# Editing an antibody Fv against a CBS domain protein

The starting design is an antibody Fv that sits on a CBS domain containing protein from Nakamurella, with both VH and VL touching a surface made largely of loops. The structures and binding outcomes described here are computational predictions, not measurements.

Target sequence: MTSPRTAQPTDPVTRIMTTSVATIDAGASWAQALAELVGNQIGAVVLIDDNERIGLVSERDLIYALAQGEVDLQTRQVEEIATFDLIWAPADTSIAQAGSMMVDAEIRHLPVGDGHEVLGMISARDVLEVLVAAQRASLAGAR

Starting design: VH: QVQLQQSGTELKKPGASVKISCKATGYKFRSLIMEWIKQRPGHGLEWIGEIIPGYDRTNYNENFKGKATFTANTSSNTVYMQLSSLTSEDSAVYYCARYRVGLGFAYWGQGTLVTVSA VL: DIVMTQSQKFMSTSVGDRVSVTCKASQNIRNFLAWYQEKPGQSPKTLIYSASKRYSGVPDRFTGSASGTDFTLTITNVQSEDLAEYFCQQLQIIPKTFGGGTKLEIK

A model of the two together, with the target as the first chain:
């Protein structure tokens, strides 16, 4: 059950993170990754292979890769462009702190977990929604 | 190796409550998502809900709100499900399962049979 | 809630055959689909996750596939130990609903 109160910027990321995290195989094509990102209206997808290695492929990664010139989308593999040196939010990271991490690292998606297993995913939009709601509540109170 | 050990068979009367335990062994407890599933004969599998121990996150199937309550004891690596106001419709096998994000339900407990009869 | 439909409640086959168990989602669930095997007297065991990825230790004769909202578990070279009930489950949106199950009998 969701908490009866609205999430606050000081709450841990586990309060709002998604546990339904889109994944693709490391051997999947760039075309398959594009289809996942577009079809699911998400900005990043996680690679989890049989050895539980964790990578991330974002829309931005694919845009950079496609900008390199002629590419056969069906034969190129996503592991070629994935980021494996990920920045992780520990589960007790506050929502506001996660936002700061994303700004500082210039990323829009932050895996929540311990660096070995994904517990969930949080996006810059998730953080923004909480921060905007908190600001609206503060302005209403100040009137 | 990771194992989920559930508490034993329960025989209860209508109106009583029951608390089922699920103890995780073989790994650290703090970063996992535990699922609860109901199986009645002839009715298949029904998702009850989930808990992330130690982080105050629970999600319940609407059909089980007020029926099921999840708690955890992180020092003993155990999660609990309490079923209240038991009726014959609560007679089922109940499973706990470890959800690994991106990898599905990796491990299932052995199941706990609850029988509710007058 | 997302409804997961396994229209075939019962299937019969022979050792060595190829059989397909189907599951249809009531809406787009992307690849958030898992397949489970429940043998008599045992708890469920995960066979497939992410619609098509085989879980560790699962024989390669088990294959998952998807076309839109139609999902298929294919078992080739069926073995006597494949006698079980097979369930699909969507993992995209809570409640994480299961299909009704398909019992596979081996002649």
């Amino acid at each position: 059950m969701t908490s009866p109160r609205t999430a606050q910027p000081t709450d841990p990321v586990t309060r709002i993170m998604t546990t339904s995290v889109a994944t693709i195989d490391a051997g999947a094509s760039w075309a398959q990754a594009l289809a996942e990102l577009v079809g699911n209206q998400i900005g990043a997808v996680v690679l989890i292979d049989d050895n539980e290695r964790i990578g991330l492929v974002s829309e931005r990664d694919l845009i950079y890769a496609l900008a390199q010139g002629e590419v056969d989308l069906q034969t190129r593999q996503v592991e070629e462009i994935a980021t494996f040196d990920l920045i992780w939010a520990p589960a007790d990271t506050s929502i506001a702190q996660a936002g700061s991490m994303m700004v500082d690292a210039e990323i829009r998606h932050l895996p929540v977990g311990d660096g070995h297993e994904v517990l969930g995913m949080i996006s810059a939009r998730d953080v923004l929604e909480v921060l905007v709601a908190a600001q609206r509540a503060s302005l209403a109170g100040a009137r | 190796q990771v194992q989920l050990q559930q508490s034993g068979t329960e025989l209860k009367k209508p109106g009583a409550s029951v608390k089922i335990s699920c103890k995780a062994t073989g790994y650290k407890f703090r970063s996992l998502i535990m699922e609860w599933i109901k199986q009645r004969p002839g009715h298949g599998l029904e998702w009850i809900g989930e808990i992330i121990p130690g982080y105050d996150r629970t999600n319940y199937n609407e059909n089980f709100k007020g029926k099921a309550t999840f708690t955890a004891n992180t020092s003993s690596n155990t999660v609990y499900m309490q079923l209240s106001s038991l009726t014959s419709e609560d007679s089922a096998v109940y499973y706990c399962a470890r959800y690994r994000v991106g990898l599905g339900f990796a491990y299932w407990g052995q199941g706990t049979l609850v029988t509710v009869s007058a | 809630d997302i409804v997961m439909t396994q229209s075939q409640k019962f299937m019969s086959t022979s050792v060595g055959d190829r059989v397909s168990v189907t599951c249809k989602a009531s809406q787009n669930i992307r690849n958030f689909l898992a397949w489970y095997q429940e043998k008599p007297g045992q708890s469920p065991k995960t066979l497939i996750y992410s619609a098509s990825k085989r879980y560790s230790g699962v024989p390669d004769r088990f294959t998952g596939s998807a076309s839109g909202t139609d999902f298929t578990l294919t078992i080739t070279n069926v073995q006597s130990e494949d006698l079980a009930e097979y369930f699909c489950q969507q993992l995209q949106i809570i409640p994480k609903t299961f299909g009704g199950g398909t019992k596979l009998e081996i002649k």

Residues are numbered sequentially along each chain, not by an antibody scheme. In CDR-H3, VH Val101 rests against target Thr19, Val21, Val118 and Leu119, a mostly nonpolar patch that VH Ile33 and Ile52 also reach. VH Arg98 forms a salt bridge with target Glu117, and VH Arg100 pairs with target Glu52 and Glu117. VL Phe32 lies along target Ser20, Val21 and Ala22, while the backbones of VL Leu91 and Gln92 hydrogen-bond to that same serine.

## Trial 1: Asparagine in place of VH Leu32, glutamate in place of VL Gln92

The predicted binding outlook for this pair of edits is positive. In CDR-H1, VH Leu32 only grazes target Leu119, whereas asparagine donates a hydrogen bond to target Glu117. In CDR-L3, VL Glu92 keeps the backbone hydrogen bond to target Ser20. Elsewhere, the backbone of VH Gly102 gains a bond to target Thr23, and VL Lys53 loses its salt bridge with target Asp25.

An amide plausibly suits the acidic neighborhood better than leucine does, but neither edit can be credited alone. Both are carried forward, and this design becomes the current lead.

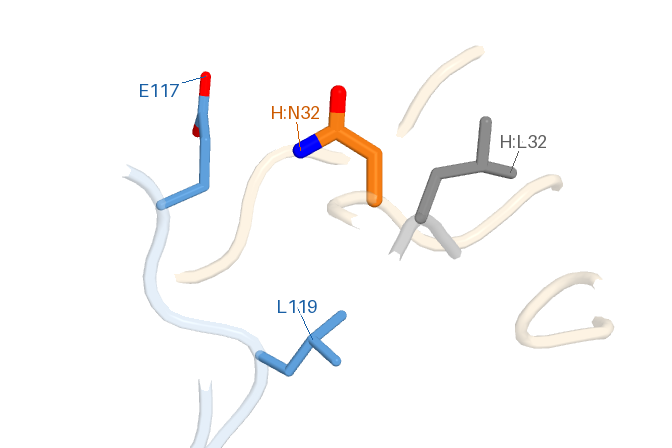
Asparagine in place of VH Leu32 near target Glu117 and Leu119, with the old side chain gray, the new one orange and target residues blue. Each close-up shows one of several predicted models, with close polar atoms joined by dashes; the text goes by what most predictions agree on, which may be fewer bonds.

## Trial 2: Arginine in place of VL Ser50, threonine in place of VL Leu91

With these edits, predicted binding comes out weaker than for the current lead. In CDR-L2, arginine lies against target Thr23 and hydrogen-bonds to it, where serine hardly reaches. However, VL Thr91 lacks leucine's backbone bond to target Ser20, and VH Asn32, VH Tyr99 and VL Lys53 also lose hydrogen bonds. The losses seem to outweigh the local gain, though either edit could be responsible. Neither is kept.

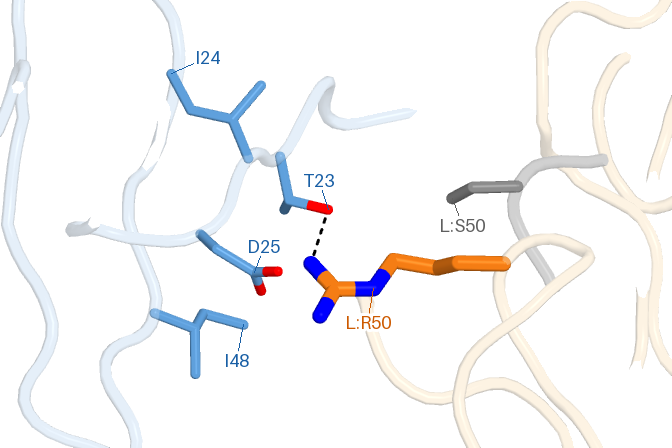
Arginine in place of VL Ser50, with target Thr23, Ile24, Asp25 and Ile48.

## Trial 3: Asparagine in place of VH Ser31

Given this edit, the binder is expected to bind the target less well. The CDR-H1 serine sits against target Glu117, while asparagine only brushes target Asp114 and Leu119. VH Arg57 also loses its packing against target Thr14. A small side chain may fit this spot more easily, and serine stays.

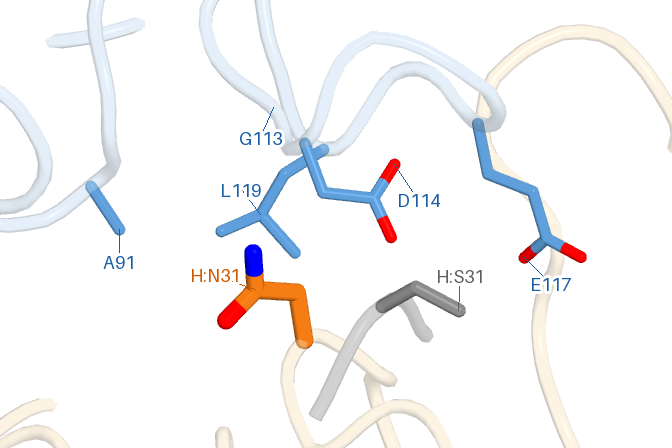
Asparagine in place of VH Ser31, with target Asp114, Glu117 and Leu119.

## Trial 4: Aspartate in place of VL Asn31

The computed outlook for binding is negative. The CDR-L1 asparagine makes only glancing contact with target Glu36 and Asn40. Aspartate has nearly the same shape but brings a negative charge close to that glutamate, so repulsion is a likely cause. VH Ser31 and Asn32 also lose their contacts with target Glu117. The edit is dropped.

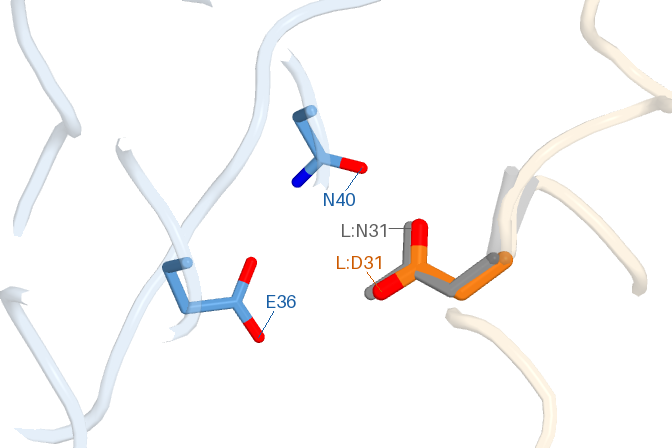
Aspartate in place of VL Asn31, with target Glu36 and Asn40.

## Trial 5: Tryptophan in place of VH Ile33

With tryptophan here, modelled binding comes out stronger than for the current lead. Before the edit, this CDR-H1 isoleucine leans only on target Thr19. Tryptophan spreads across target Met17, Thr19 and Leu119 and hydrogen-bonds to the backbone of that leucine. The indole offers a broad nonpolar face together with an NH donor, which appears to suit a hydrophobic patch with exposed backbone.

The gain comes despite lost hydrogen bonds from VH Asn32 to target Glu117 and from VH Arg57 to target Thr14. Tryptophan joins the current lead.

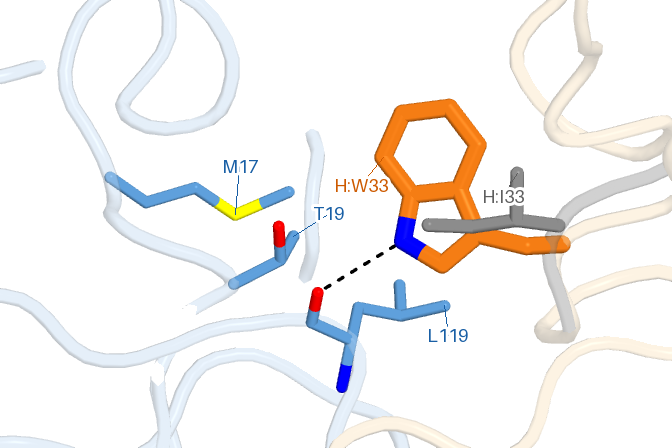
Tryptophan in place of VH Ile33, with target Met17, Thr19 and Leu119.

## Trial 6: Tyrosine in place of VH Ser31, phenylalanine in place of VH Arg100

If the binder takes both aromatic residues, it is predicted to bind worse. Tyrosine exchanges serine's packing against target Asp114 for a faint contact with target Leu119. Phenylalanine, being uncharged, cannot keep arginine's salt bridges to target Glu52 and Glu117. Lost charge pairing is a reasonable explanation, but enlarging VH Ser31 may also cost something, as trial 3 suggests. Both edits are set aside.

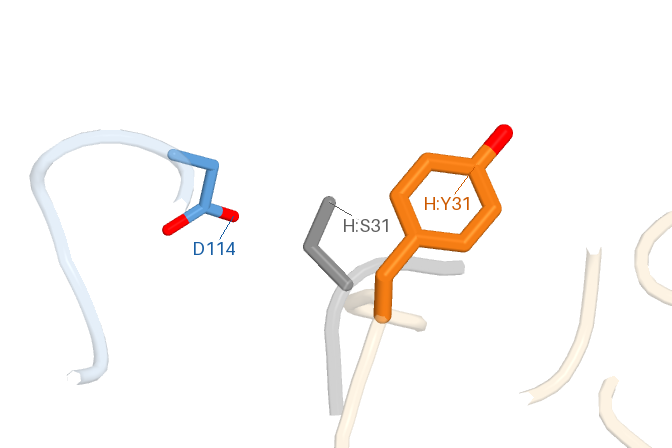
Tyrosine in place of VH Ser31, with target Asp114.

## Trial 7: Glycine in place of VL Asn31

The predicted binding outlook is neutral. Asparagine scarcely meets target Asn40, and glycine hydrogen-bonds to it through its own backbone. Read alongside trial 4, this suggests that the side chain contributes little, although a negative charge here can still do harm. The current lead keeps asparagine.

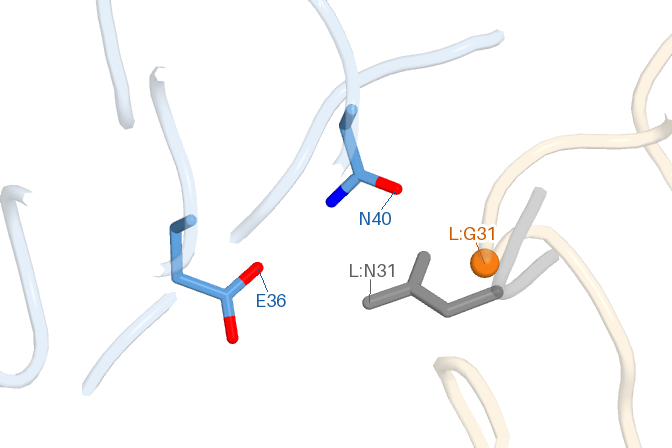
Glycine in place of VL Asn31, with target Glu36 and Asn40.

## Trial 8: Isoleucine in place of VH Leu103

With isoleucine, computed binding comes out about equal to that of the current lead. The CDR-H3 leucine rests on target Ile48, which its differently branched isomer only skims. Loosening this contact has little apparent cost, so it is probably peripheral. Leucine remains.

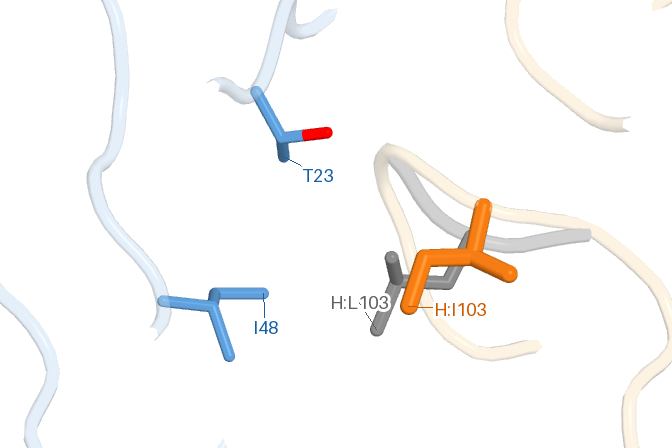
Isoleucine in place of VH Leu103, with target Thr23 and Ile48.

## Trial 9: Glycine in place of VH Val101

Given glycine here, the binder is expected to bind far worse. Valine nestles among target Thr19, Val21, Val118 and Leu119. The glycine variant cannot be placed reliably on the target, so its contacts are unknown. Removing the side chain presumably leaves the hydrophobic patch unfilled and may also make CDR-H3 more flexible. Valine is retained.

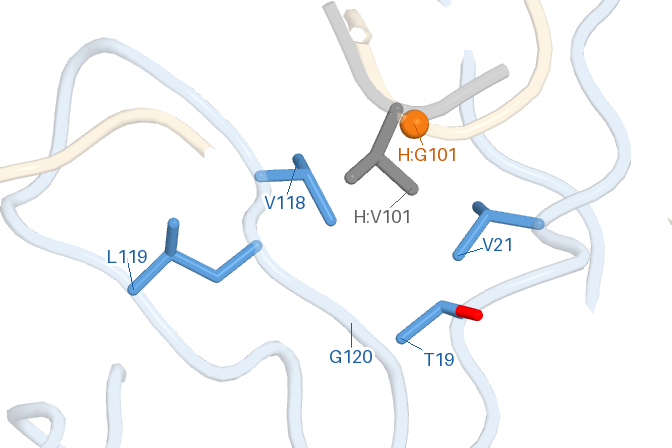
Glycine in place of VH Val101, with target Thr19, Val21, Val118 and Leu119.

## Trial 10: Glutamate in place of VH Val101

The modelled binding outlook is strongly negative. Again no trustworthy arrangement of the complex emerges. In valine's position, a carboxylate would have to shed water among mostly nonpolar neighbors, with no positive partner in the patch. Together, the glycine and glutamate results suggest that this site needs both bulk and hydrophobic character. The current lead is unchanged.

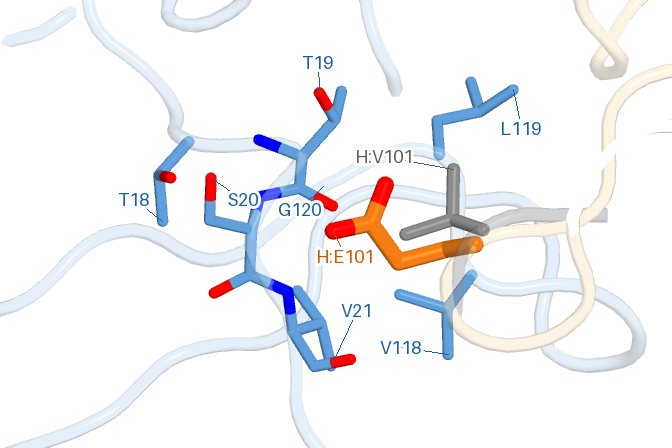
Glutamate in place of VH Val101, laid onto the earlier design's pose, with target Thr19, Val21, Val118 and Leu119.

## Trial 11: Leucine in place of VL Phe32

With leucine, predicted binding comes out far weaker than for the current lead. The CDR-L1 phenylalanine covers target Ser20 and Val21, but leucine reaches only the serine. VL Arg30 and Lys53 lose hydrogen bonds to the target backbone at Asn40 and Thr23, respectively, and VH Ser31 parts from target Asp114. Hydrophobicity alone seems insufficient: the flat ring may also help seat the surrounding loops. Phenylalanine stays.

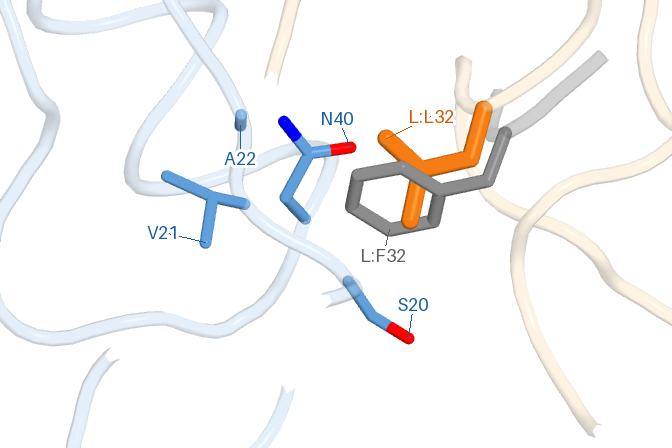
Leucine in place of VL Phe32, with target Ser20, Val21, Ala22 and Asn40.

## Trial 12: Phenylalanine in place of VH Arg57

If the binder is given this edit, it is predicted to bind the target better. Both side chains lie against target Thr14 from CDR-H2. Elsewhere, VH Arg100 gains packing against target Glu117, while VH Leu103 loses it against target Ile48.

These contacts do not clearly explain the gain. Arginine's hydrogen bond to target Thr14 is already gone after trial 5, so a rigid, neutral ring may serve better in what is now a packing role. Phenylalanine enters the current lead.

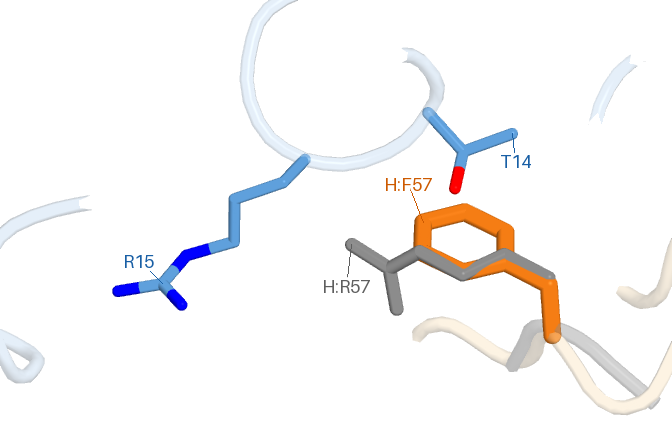
Phenylalanine in place of VH Arg57, with target Thr14 and Arg15.

## Trial 13: Threonine in place of VH Lys28, histidine in place of VH Asn32

The computed binding outlook for these CDR-H1 edits is neutral. Lysine touches and hydrogen-bonds to target His116, whereas threonine finds no lasting contact. Asparagine sits against target Glu117, while histidine only grazes it and target Leu119. VH Arg100 also loses its salt bridge to target Glu117, and VH Ser31 shifts from target Asp114 to Leu119. The contacts do not explain why these losses cost so little. Neither edit is adopted.

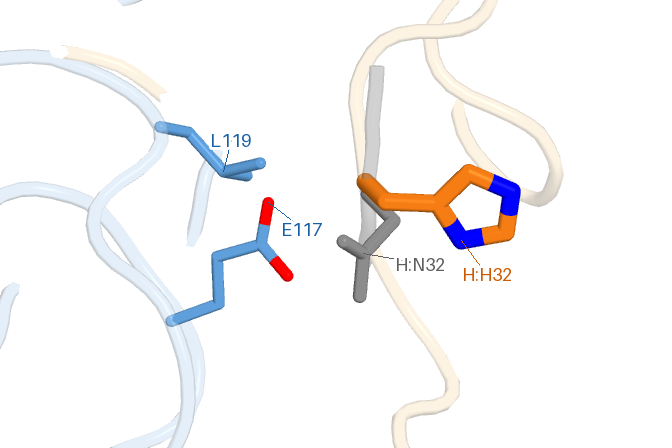
Histidine in place of VH Asn32, with target Glu117 and Leu119.

## Trial 14: Lysine in place of VL Glu92

With this charge reversal, modelled binding comes out weaker than for the current lead. Glutamate by now hydrogen-bonds to target Ser20 through both backbone and side chain, and lysine keeps only the backbone bond. VH Tyr99, VH Gly102 and VL Arg30 also lose contacts, although VH Leu103 regains target Ile48. The target serine may prefer an acceptor here, which lysine's side chain cannot supply. Glutamate is kept.

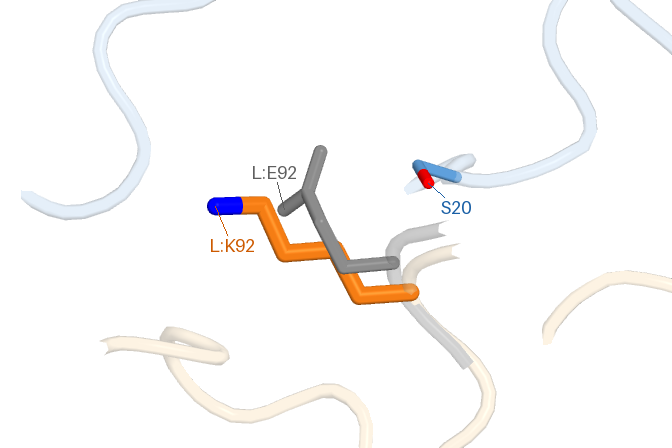
Lysine in place of VL Glu92, with target Ser20.

## The resulting design

The best design overall comes from trial 12. It carries asparagine in place of VH Leu32, tryptophan in place of VH Ile33, phenylalanine in place of VH Arg57 and glutamate in place of VL Gln92. Its predicted binding is far better than that of the starting design, and its interface is modelled with confidence.

Final design: VH: QVQLQQSGTELKKPGASVKISCKATGYKFRSNWMEWIKQRPGHGLEWIGEIIPGYDFTNYNENFKGKATFTANTSSNTVYMQLSSLTSEDSAVYYCARYRVGLGFAYWGQGTLVTVSA VL: DIVMTQSQKFMSTSVGDRVSVTCKASQNIRNFLAWYQEKPGQSPKTLIYSASKRYSGVPDRFTGSASGTDFTLTITNVQSEDLAEYFCQQLEIIPKTFGGGTKLEIK

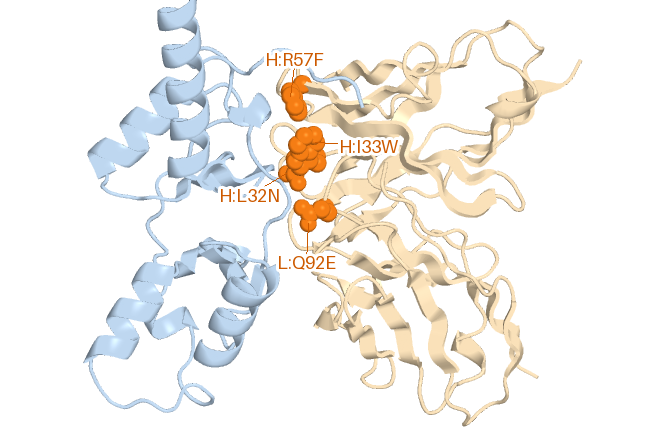
The whole final complex, with the target pale blue, the binder pale orange and the side chains that differ from the start as orange spheres.

## What this target wants from a binder

Above all, the predictions favor close coverage of the target surface around Thr19, Ser20, Val21, Val118 and Leu119. That means a compact hydrophobic side chain at VH 101, an aromatic ring at VL 32, and tryptophan at VH 33 for both packing and a bond to the target backbone.

Around this core, they favor phenylalanine over arginine at VH 57 and a small residue at VH 31. Glutamate is preferred to lysine at VL 92, beside target Ser20. Arginines at VH 98 and 100 complement the target's glutamates, although their contribution is not isolated. VH 28, 32 and 103 appear more tolerant.

The predictions argue most strongly against emptying or charging VH 101 with glycine or glutamate, and against removing the ring at VL 32. They also disfavor a negative charge at VL 31, next to target Glu36.